# Fitting an antibody to the loops and helices of a ferredoxin

A proline, its rigid ring set between a cysteine and a threonine, marks the binding site on this ferredoxin from Bacillota. Around it lie another cysteine-bearing loop, an alanine-rich helix and an acidic helix. The binder is an antibody Fv. Every structure and outcome here comes from computation, and no affinity has been measured.

Target sequence: MKYFTYVDRENCISCAACGAAAPNLFKYDVKDIAYACLDNNNGNAPIPFDEIENLNDAFEGCPTESIKISKIPFDDKEEW

Starting design: VH: QVQLQQWGAGLLKPSETLSLTCAVYGGSFSKYLWSWIRQPPGKGLEWIGEIVSTGFTKYNPSLKSRVTISVDTSKNQFSLKLSSVTAADTAVYYCARAKLILYTFSFDNWGQGTLVTVSS VL: DVVMTQSPLSLPVTPGEPASISCRSSQSSGSFRLSRRVDWYLQKPGQSPQLLIYLASNRASGVPDRFSGSGSGTDFTLKISRVEAEDVGVYYCMQRLRSIYTFGQGTKVEIK

The predicted pose of the binder on its target:
Amino acid sequence: MKYFTYVDRENCISCAACGAAAPNLFKYDVKDIAYACLDNNNGNAPIPFDEIENLNDAFEGCPTESIKISKIPFDDKEEW
Amino acid sequence: QVQLQQWGAGLLKPSETLSLTCAVYGGSFSKYLWSWIRQPPGKGLEWIGEIVSTGFTKYNPSLKSRVTISVDTSKNQFSLKLSSVTAADTAVYYCARAKLILYTFSFDNWGQGTLVTVSS
Amino acid sequence: DVVMTQSPLSLPVTPGEPASISCRSSQSSGSFRLSRRVDWYLQKPGQSPQLLIYLASNRASGVPDRFSGSGSGTDFTLKISRVEAEDVGVYYCMQRLRSIYTFGQGTKVEIK
């Protein structure tokens, strides 16, 4: 089972919760906005199996629902 | 060092709208979560909802249909409105800040509390 | 929905004696290191609640070391090694899960 993630940076309030839950998946830029660090927030890098619980904790803990998760790469999602 | 000061009307009649305001002093408004929590007389604490500086809200599902929380970032204030009150809404209402401490959001600062009484 | 259940609800104590309060959550707050995301709050008579313990076992700033917490998953315990008169009040456990905060019913600690 593969998962992919990115941060909707427009909605991030820089609370640091996602990096606390998943320090290997989320980092902060110079403005303290979170990003998914495996592929510079593109949402196309598969999440390591041993990080999936951390990803879920970051997702559920985000106070603004800014963390997005998909079972397919985000570039493979078609736009309507 | 951060201090929360709250105010609002303390006596309401049934069907009125409860309205409270909390002002934040001595700290940043961004990066934190801002909650309202209530405590009926002699009872326990009940979380009402939270707001962030962008206006994004989350509400206790049991109250969601009657609750509106708003923010005014220019004044470092956030407010609670609870519509259609009944005697069951009589409580001390607290505003509180949740700060991320290690892995968890904890209510590290609380307002002084405001008793709101809804007459029968 | 999360339910936090405290025991006992009333705890009369003699000064200098230990006290222990348990809290059980209906759902863990996370996996492994995140399964400890339970706080304890103390509300002294006539005051607002104050943070006492966070992450099950970490004392908040200014909290005396006679207070200790433990637990993970769904079972948590707050202990006071030697109760002092200033420790009276109502103790609440709390868990945040999926942005919802749930408090226990409270445990009233009082001097007998």
């Amino acid at each position: 089972m593969k998962y992919f993630t990115y941060v909707d940076r427009e909605n991030c309030i820089s609370c640091a919760a996602c990096g606390a839950a998943a320090p290997n998946l989320f980092k902060y830029d110079v403005k303290d906005i979170a990003y998914a660090c495996l592929d510079n927030n593109n949402g196309n890098a598969p999440i390591p199996f041993d990080e999936i619980e951390n990803l879920n904790d970051a997702f559920e803990g985000c106070p603004t629902e800014s963390i997005k998760i998909s079972k397919i790469p985000f570039d493979d999602k078609e736009e309507w | 060092q951060v201090q929360l000061q709250q105010w609002g009307a303390g006596l309401l009649k049934p069907s009125e709208t409860l309205s409270l305001t909390c002002a934040v002093y001595g700290g940043s408004f961004s990066k934190y979560l801002w909650s309202w929590i209530r405590q009926p007389p002699g009872k326990g604490l009940e979380w009402i909802g939270e707001i962030v500086s962008t206006g994004f809200t989350k509400y206790n599902p049991s109250l969601k249909s009657r609750v509106t929380i708003s923010v005014d970032t220019s004044k470092n204030q956030f407010s609670l409105k609870l519509s259609s009150v009944t005697a069951a809404d009589t409580a001390v209402y607290y505003c509180a800040r949740a700060k991320l401490i290690l892995y968890t959001f904890s209510f590290d600062n609380w307002g002084q509390g405001t008793l709101v009484t809804v007459s029968s | 929905d999360v339910v936090m259940t405290q025991s006992p609800l009333s705890l009369p104590v003699t000064p200098g004696e230990p006290a222990s309060i348990s809290c059980r959550s209906s759902q863990s707050s996370g996996s492994f290191r995140l399964s400890r995301r339970v706080d304890w709050y103390l509300q002294k008579p006539g005051q607002s609640p104050q943070l006492l313990i966070y992450l099950a076992s970490n004392r908040a700033s200014g909290v005396p070391d006679r207070f200790s917490g433990s637990g993970s998953g769904t079972d948590f315990t707050l202990k006071i090694s030697r109760v002092e008169a200033e420790d009276v009040g109502v103790y609440y456990c709390m868990q945040r899960l999926r942005s919802i905060y749930t408090f226990g019913q409270g445990t009233k600690v009082e001097i007998k």

H: and L: mark the antibody's heavy and light chains, each numbered sequentially, and unprefixed residues belong to the target. Initially, the heavy chain covers Ile13, Cys15, Ala17 and Pro63 with nonpolar side chains, while the light chain faces Glu53, Asp57 and Glu60. Each mutant is made from the template, the best design so far, and compared with it.

## Mutant 1

Once H:Lys58→Tyr/L:Ser99→Val is introduced, the predicted interaction weakens. H:Lys58, in CDR-H2, forms a salt bridge with Glu65, whereas tyrosine rests against Thr64 and hydrogen-bonds to its backbone. The valine in CDR-L3 reaches Glu65 but cannot balance its charge. Losing the bridge is a plausible cost, though the substitutions are not tested separately.

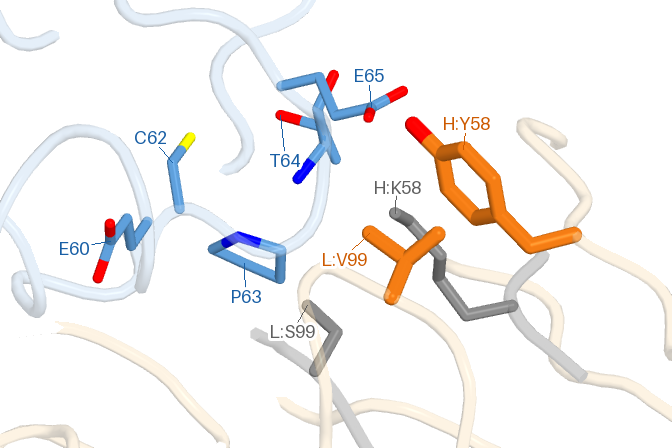
H:Lys58→Tyr/L:Ser99→Val near Pro63, Thr64 and Glu65, with old side chains gray, new ones orange and target residues blue. Throughout, dashed lines are the polar contacts of just the one model drawn; the text follows the consensus of the predictions, so the two can differ.

## Mutant 2

With H:Val52→Ile/L:Gly30→Trp, predicted binding suffers. H:Val52 of CDR-H2 touches both Ile13 and Thr64, but the longer isoleucine keeps only Ile13. The tryptophan in CDR-L1 finds no lasting partner, and the salt bridge from H:Lys31 to Asp32 disappears. Added bulk at either position may disturb the fit.

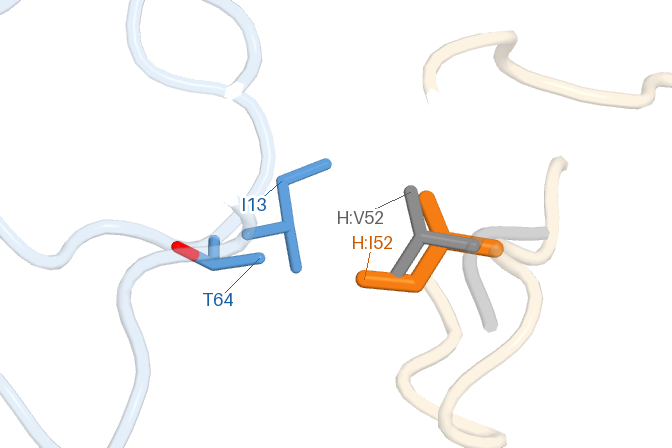
H:Val52→Ile beside Ile13 and Thr64.

## Mutant 3

When H:Phe105→Lys/L:Arg98→Pro is applied, contact with the target should weaken sharply. In the template, H:Phe105 of CDR-H3 covers Cys15 and Ala17, and L:Arg98 of CDR-L3 pairs with Glu60. The mutant cannot be placed reliably, so its contacts are unknown. Either a charge on a nonpolar patch or a proline replacing a salt bridge could be responsible.

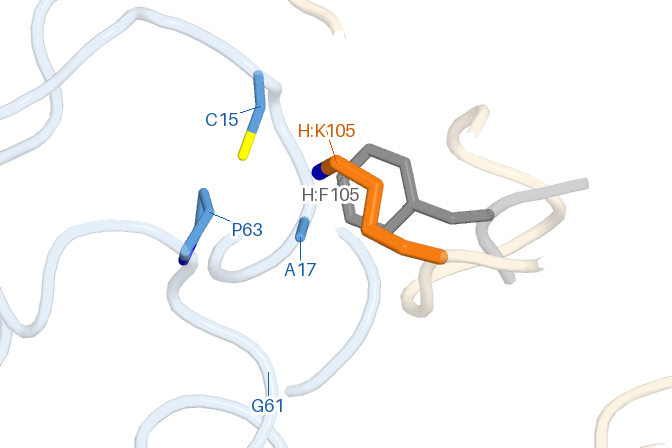
H:Phe105→Lys with Cys15, Ala17, Gly61 and Pro63.

## Mutant 4

The H:Ser53→His/H:Leu102→Gly form is predicted to perform better than the template. In CDR-H2, histidine lies against Ile13, which serine only grazes. Position H:102 in CDR-H3 merely brushes Ala20 with either residue. Nearby, H:Phe105 gains Pro63 and H:Tyr103 gains Ala21. Fuller coverage of nonpolar surface may explain the gain, although neither substitution can take sole credit. This mutant becomes the template.

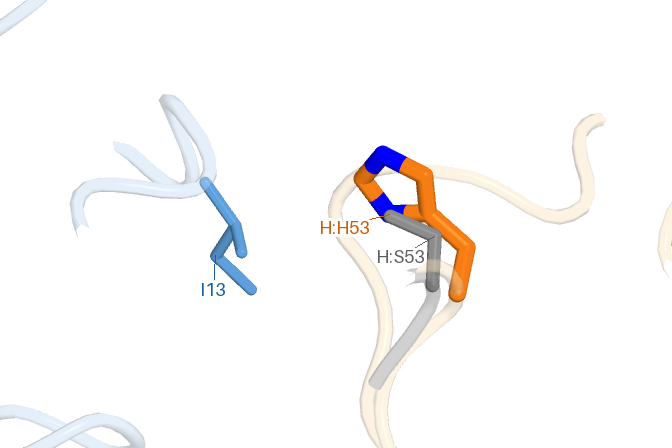
H:Ser53→His beside Ile13.

## Mutant 5

With H:Phe105→Met, predicted binding goes down. The phenylalanine ring spans Cys15, Ala17 and Pro63, while methionine only skims Cys15. The light chain also loses some contact with Asp57, Phe59 and Glu60. Since methionine is itself nonpolar, this single substitution suggests that the patch needs the ring's broad, rigid shape as well as its hydrophobicity.

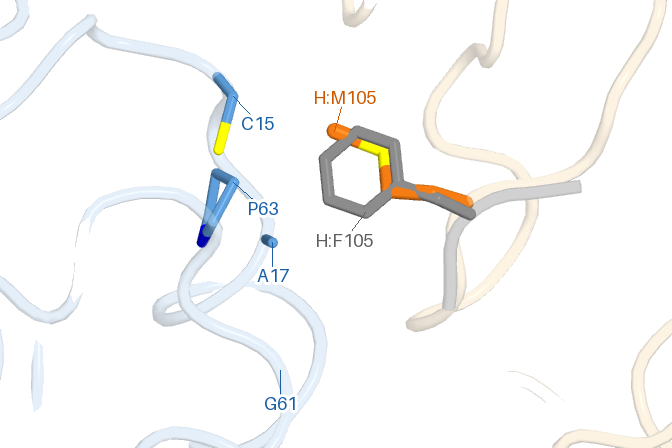
H:Phe105→Met with Cys15, Ala17, Gly61 and Pro63.

## Mutant 6

Once L:Arg98→Lys is introduced, the modelled interaction persists essentially unaltered. In this template, the arginine lies against Phe59 and Glu60 and shares a backbone hydrogen bond with Glu60. Lysine retains only the packing against Glu60. A long, positive side chain beside this acid appears sufficient, but the template keeps arginine.

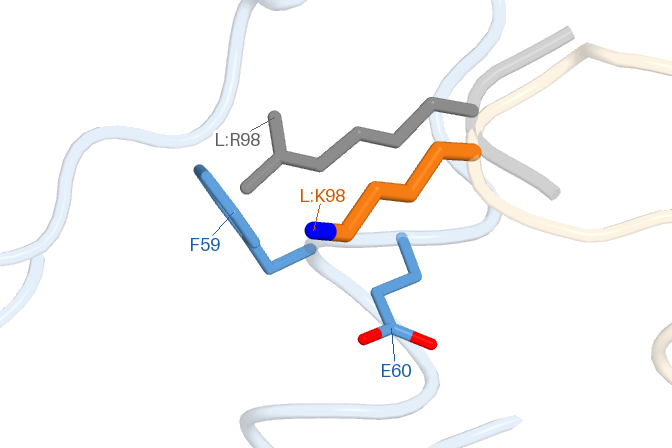
L:Arg98→Lys beside Phe59 and Glu60.

## Mutant 7

In the case of H:Val52→Ile/H:Phe105→Leu, predicted binding suffers severely. No dependable complex emerges, so new contacts cannot be read. Valine's fit against Ile13 and Thr64 is altered together with the ring covering Cys15, Ala17 and Pro63. Both replacements are nonpolar, which again points to shape, without showing which matters more.

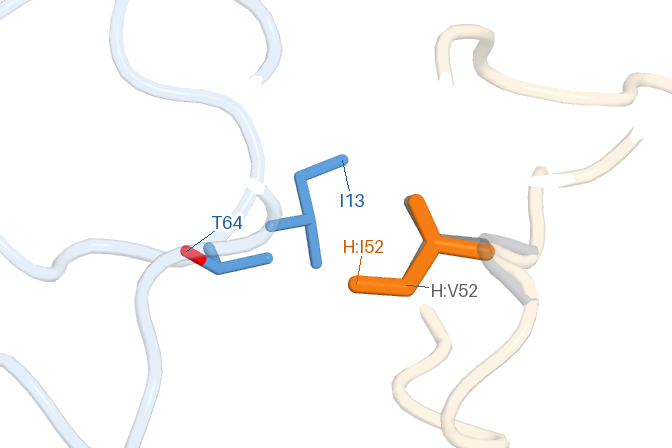
H:Val52→Ile beside Ile13 and Thr64, with the mutant laid onto the template's pose.

## Mutant 8

When H:Tyr103→Asn/L:Arg96→Leu is applied, contact with the target should weaken greatly. H:Tyr103 in CDR-H3 covers Ala20 and Ala21, and L:Arg96 in CDR-L3 hydrogen-bonds to the Gly61 backbone. Neither replacement holds a contact, and L:Arg37 lets go of Asp57. Asparagine is probably too small and polar for the alanines, while leucine's side chain cannot donate a hydrogen bond.

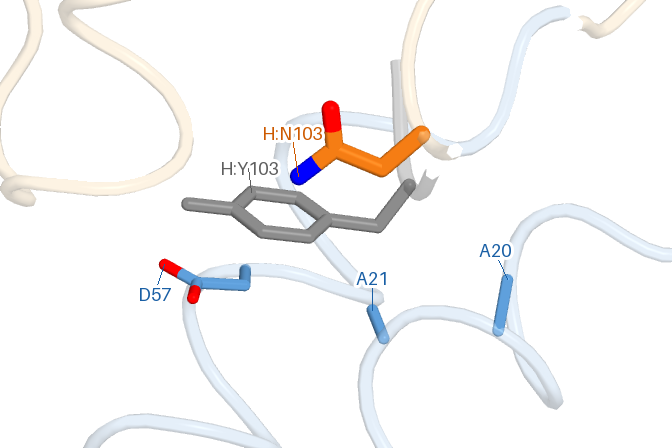
H:Tyr103→Asn with Ala20, Ala21 and Asp57.

## Mutant 9

The H:Leu100→Ala form is predicted to outperform the template. Leucine, in CDR-H3, sits against Ala16 and Ala17, whereas alanine meets Cys15. H:Lys58 regains packing against Glu65 and L:Ser31 hydrogen-bonds to Asp57, although some other light-chain contacts lapse. The smaller side chain may let the loop settle more comfortably against the target. Alanine joins the template.

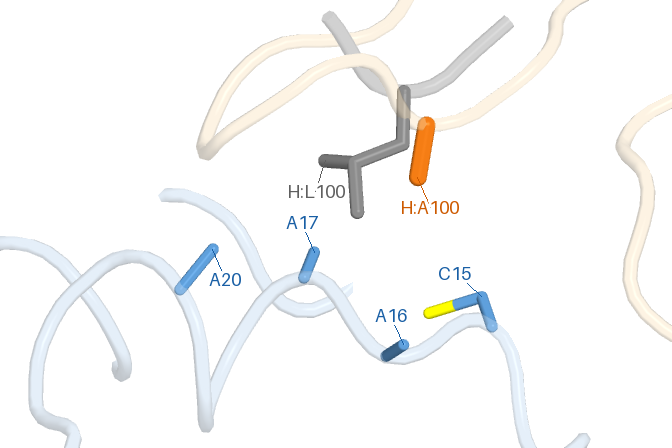
H:Leu100→Ala with Cys15, Ala16, Ala17 and Ala20.

## Mutant 10

With H:Glu50→Gln/L:Leu34→Tyr, predicted binding stays about level. Position H:50 in CDR-H2 only grazes Pro63, whether charged or neutral. In CDR-L1, tyrosine lies against Asp57 and Glu60 just as leucine does. Its ring and hydroxyl seem to add little, and the template is unchanged.

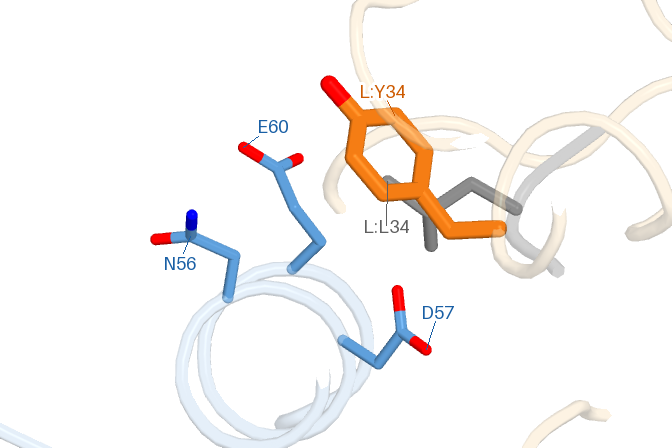
L:Leu34→Tyr beside Asn56, Asp57 and Glu60.

## Mutant 11

Once L:Gly30→Arg is introduced, the predicted interaction remains much the same. This CDR-L1 glycine has no stable partner, and arginine only brushes Glu53. A positive charge near an acidic helix seems to offer little when it forms no salt bridge. Glycine stays.

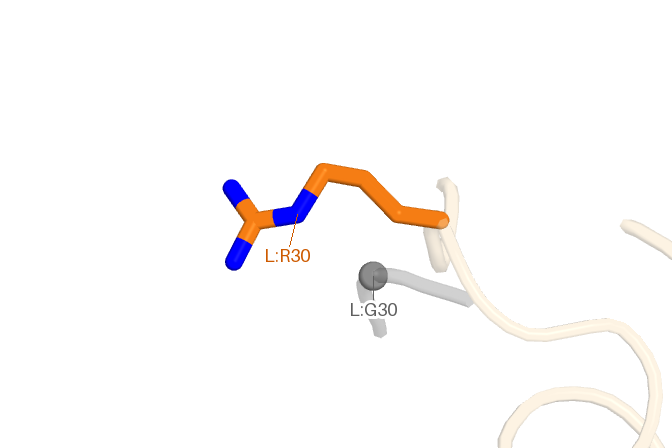
L:Gly30→Arg, with no target residue close enough to be drawn.

## Mutant 12

With H:Val52→Gly, modelled binding suffers. Glycine gives up Thr64 and keeps only a glancing touch on Ile13. H:Lys31 and H:Leu33 pick up contacts with Ile13, and H:Thr54 reaches Asn11, but these apparently fail to compensate. Taken with the isoleucine mutants, this suggests a space that valine fills well.

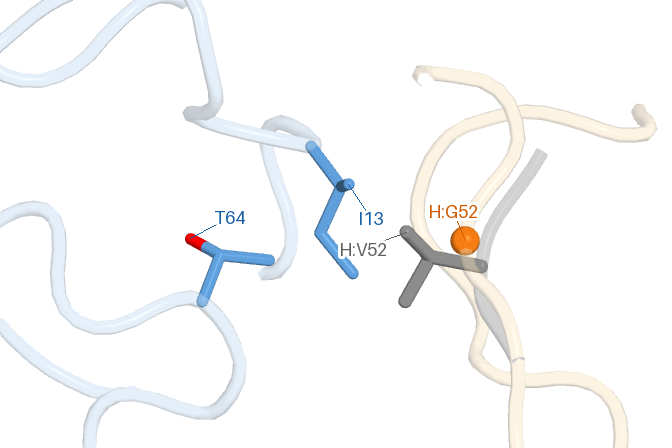
H:Val52→Gly beside Ile13 and Thr64.

## Mutant 13

When H:Lys58→Pro/L:Arg37→Phe is applied, contact with the target should weaken markedly. The salt bridge to Glu65 vanishes. So do the contacts of L:Arg37 in CDR-L1, which hydrogen-bonds to the Asp57 backbone and lies against Glu60. Neither replacement engages the target. Removing positive charges from an acidic face probably hurts, and proline may also distort CDR-H2.

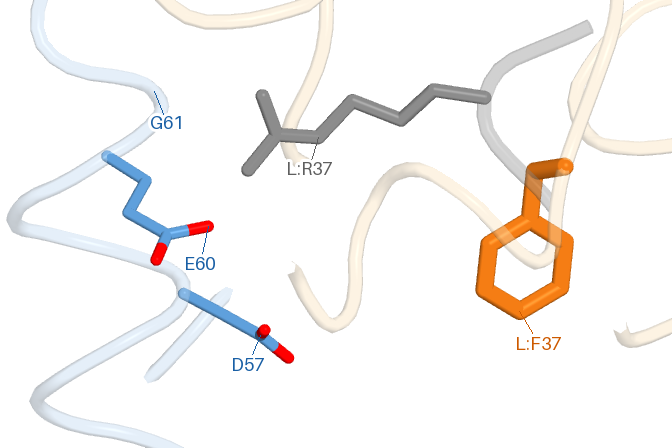
L:Arg37→Phe with Asp57, Glu60 and Gly61.

## Mutant 14

The H:Thr54→Phe/H:Phe105→Asn form is predicted to perform far worse than the template. The new CDR-H2 phenylalanine reaches Asn11, Ile13 and Thr64, where threonine only skirts Ile13. Asparagine, however, abandons Cys15, Ala17 and Pro63 and just brushes Gly61. Given the methionine result, losing H:Phe105 is the likelier cause, and the value of the new ring remains unknown.

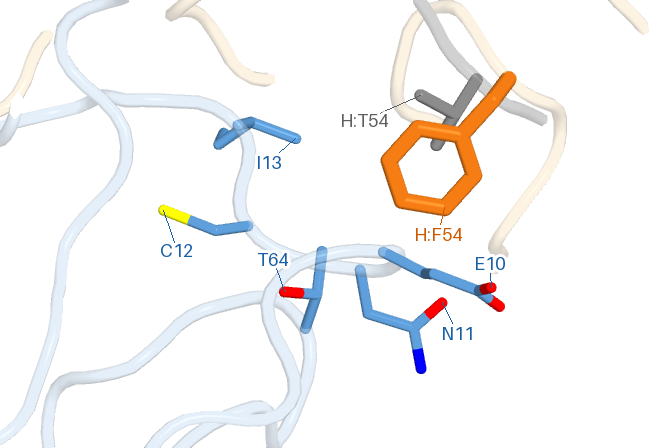
H:Thr54→Phe with Asn11, Ile13 and Thr64.

## Mutant 15

With H:Ser30→Ile/H:Ile101→Phe, predicted binding holds roughly steady. Neither original residue keeps contact with the target. The new isoleucine in CDR-H1 reaches only the edge of Ile13, and the phenylalanine in CDR-H3 finds no partner. Hydrophobic bulk presumably earns little where it covers so little, and neither substitution is kept.

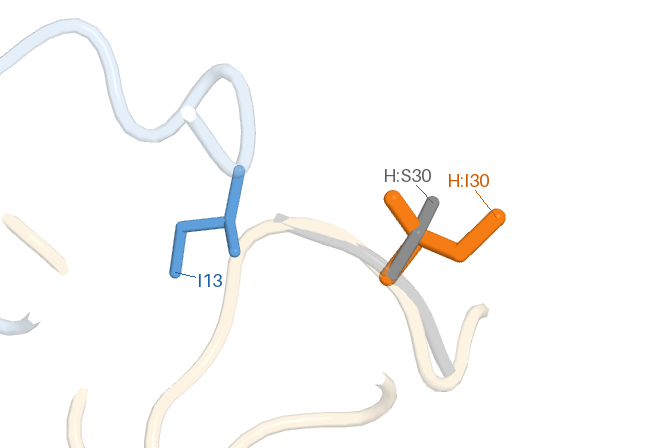
H:Ser30→Ile near Ile13.

## Mutant 16

Once H:Lys31→Leu/H:Phe56→Ile is introduced, the predicted interaction weakens. Leucine in CDR-H1 preserves the contact with Ser14 but cannot form lysine's salt bridge to Asp32. Isoleucine in CDR-H2 keeps Thr64 and trades Glu65 for Asn11. The missing charge pair, the missing ring or both could account for the decline.

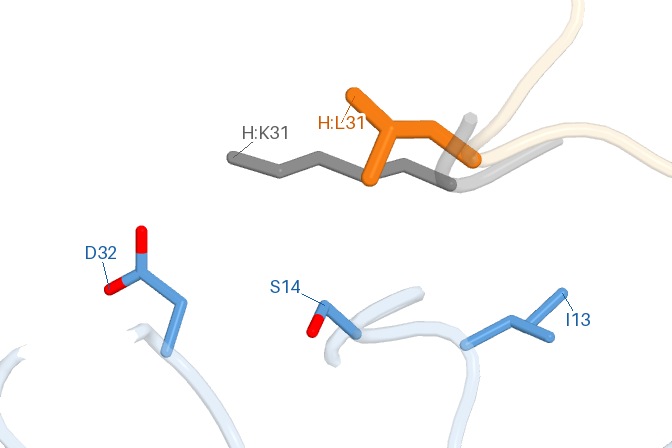
H:Lys31→Leu with Ile13, Ser14 and Asp32.

## Mutant 17

In the case of L:Arg37→Pro/L:Arg96→Thr, predicted binding suffers. The arginines hydrogen-bond to the backbone at Asp57 and Gly61, respectively, and neither short replacement stays in touch with the target. L:Ser31 and L:Leu34 also lose their hold on the acidic helix. The long donors may help position the light chain, though their separate contributions are unresolved.

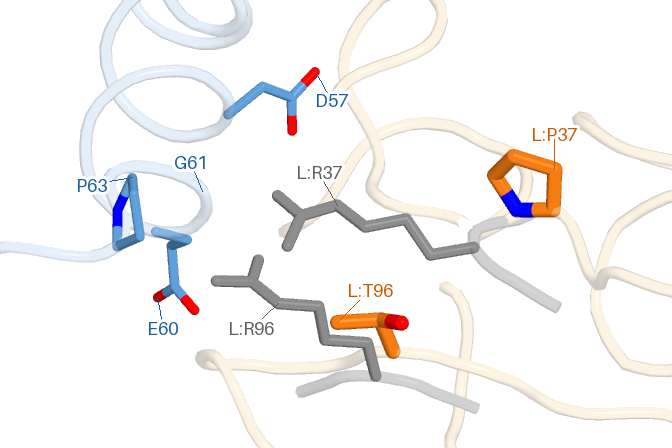
L:Arg37→Pro/L:Arg96→Thr with Asp57, Glu60, Gly61 and Pro63.

## The final design

The best design overall is mutant 9, which carries H:Ser53→His/H:Leu100→Ala/H:Leu102→Gly. It is predicted to bind far better than the starting antibody, and its interface is modelled with confidence.

Final sequence: VH: QVQLQQWGAGLLKPSETLSLTCAVYGGSFSKYLWSWIRQPPGKGLEWIGEIVHTGFTKYNPSLKSRVTISVDTSKNQFSLKLSSVTAADTAVYYCARAKAIGYTFSFDNWGQGTLVTVSS VL: DVVMTQSPLSLPVTPGEPASISCRSSQSSGSFRLSRRVDWYLQKPGQSPQLLIYLASNRASGVPDRFSGSGSGTDFTLKISRVEAEDVGVYYCMQRLRSIYTFGQGTKVEIK

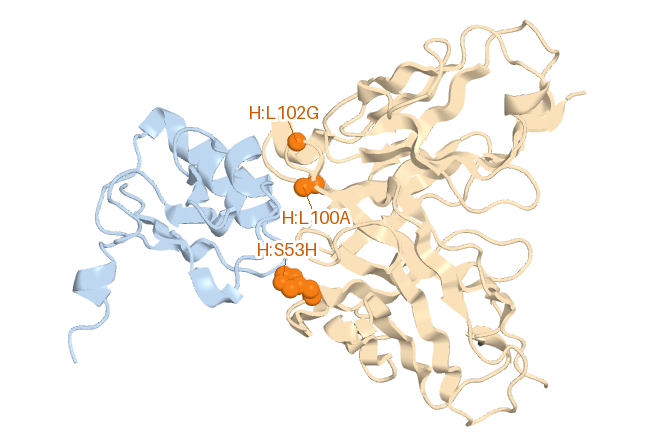
The whole final complex, with the target pale blue, the binder pale orange and side chains that differ from the start as orange spheres.

## What this target asks of a binder

The predictions favor closely fitted nonpolar contacts from the heavy chain. The clearest preferences, each tested by a single substitution, are phenylalanine at H:105 over Cys15, Ala17 and Pro63, valine at H:52 against Ile13 and Thr64, and a small alanine at H:100 beside Cys15. Paired substitutions also support H:His53 against Ile13 together with H:Gly102, and the aromatic rings of H:Tyr103 at Ala21 and H:Phe56 at Thr64 and Glu65.

Around this core, the predictions favor long, positive side chains. H:Lys31 pairs with Asp32 and H:Lys58 with Glu65, while L:Arg37 and L:Arg96 donate hydrogen bonds to the backbone at Asp57 and Gly61. Evidence for each comes from double mutants. At L:98, either arginine or lysine suits Glu60. L:Arg33 also engages Ala21, Asn54 and Asp57, but its importance is untested.

The changes to avoid, by these predictions, are replacing H:Phe105 even with aliphatic residues, stripping the side chain from H:52, and exchanging the contacting lysines and arginines for uncharged residues. Bulk or charge added at the fringe, as at H:30, H:101 and L:30, brings no predicted gain.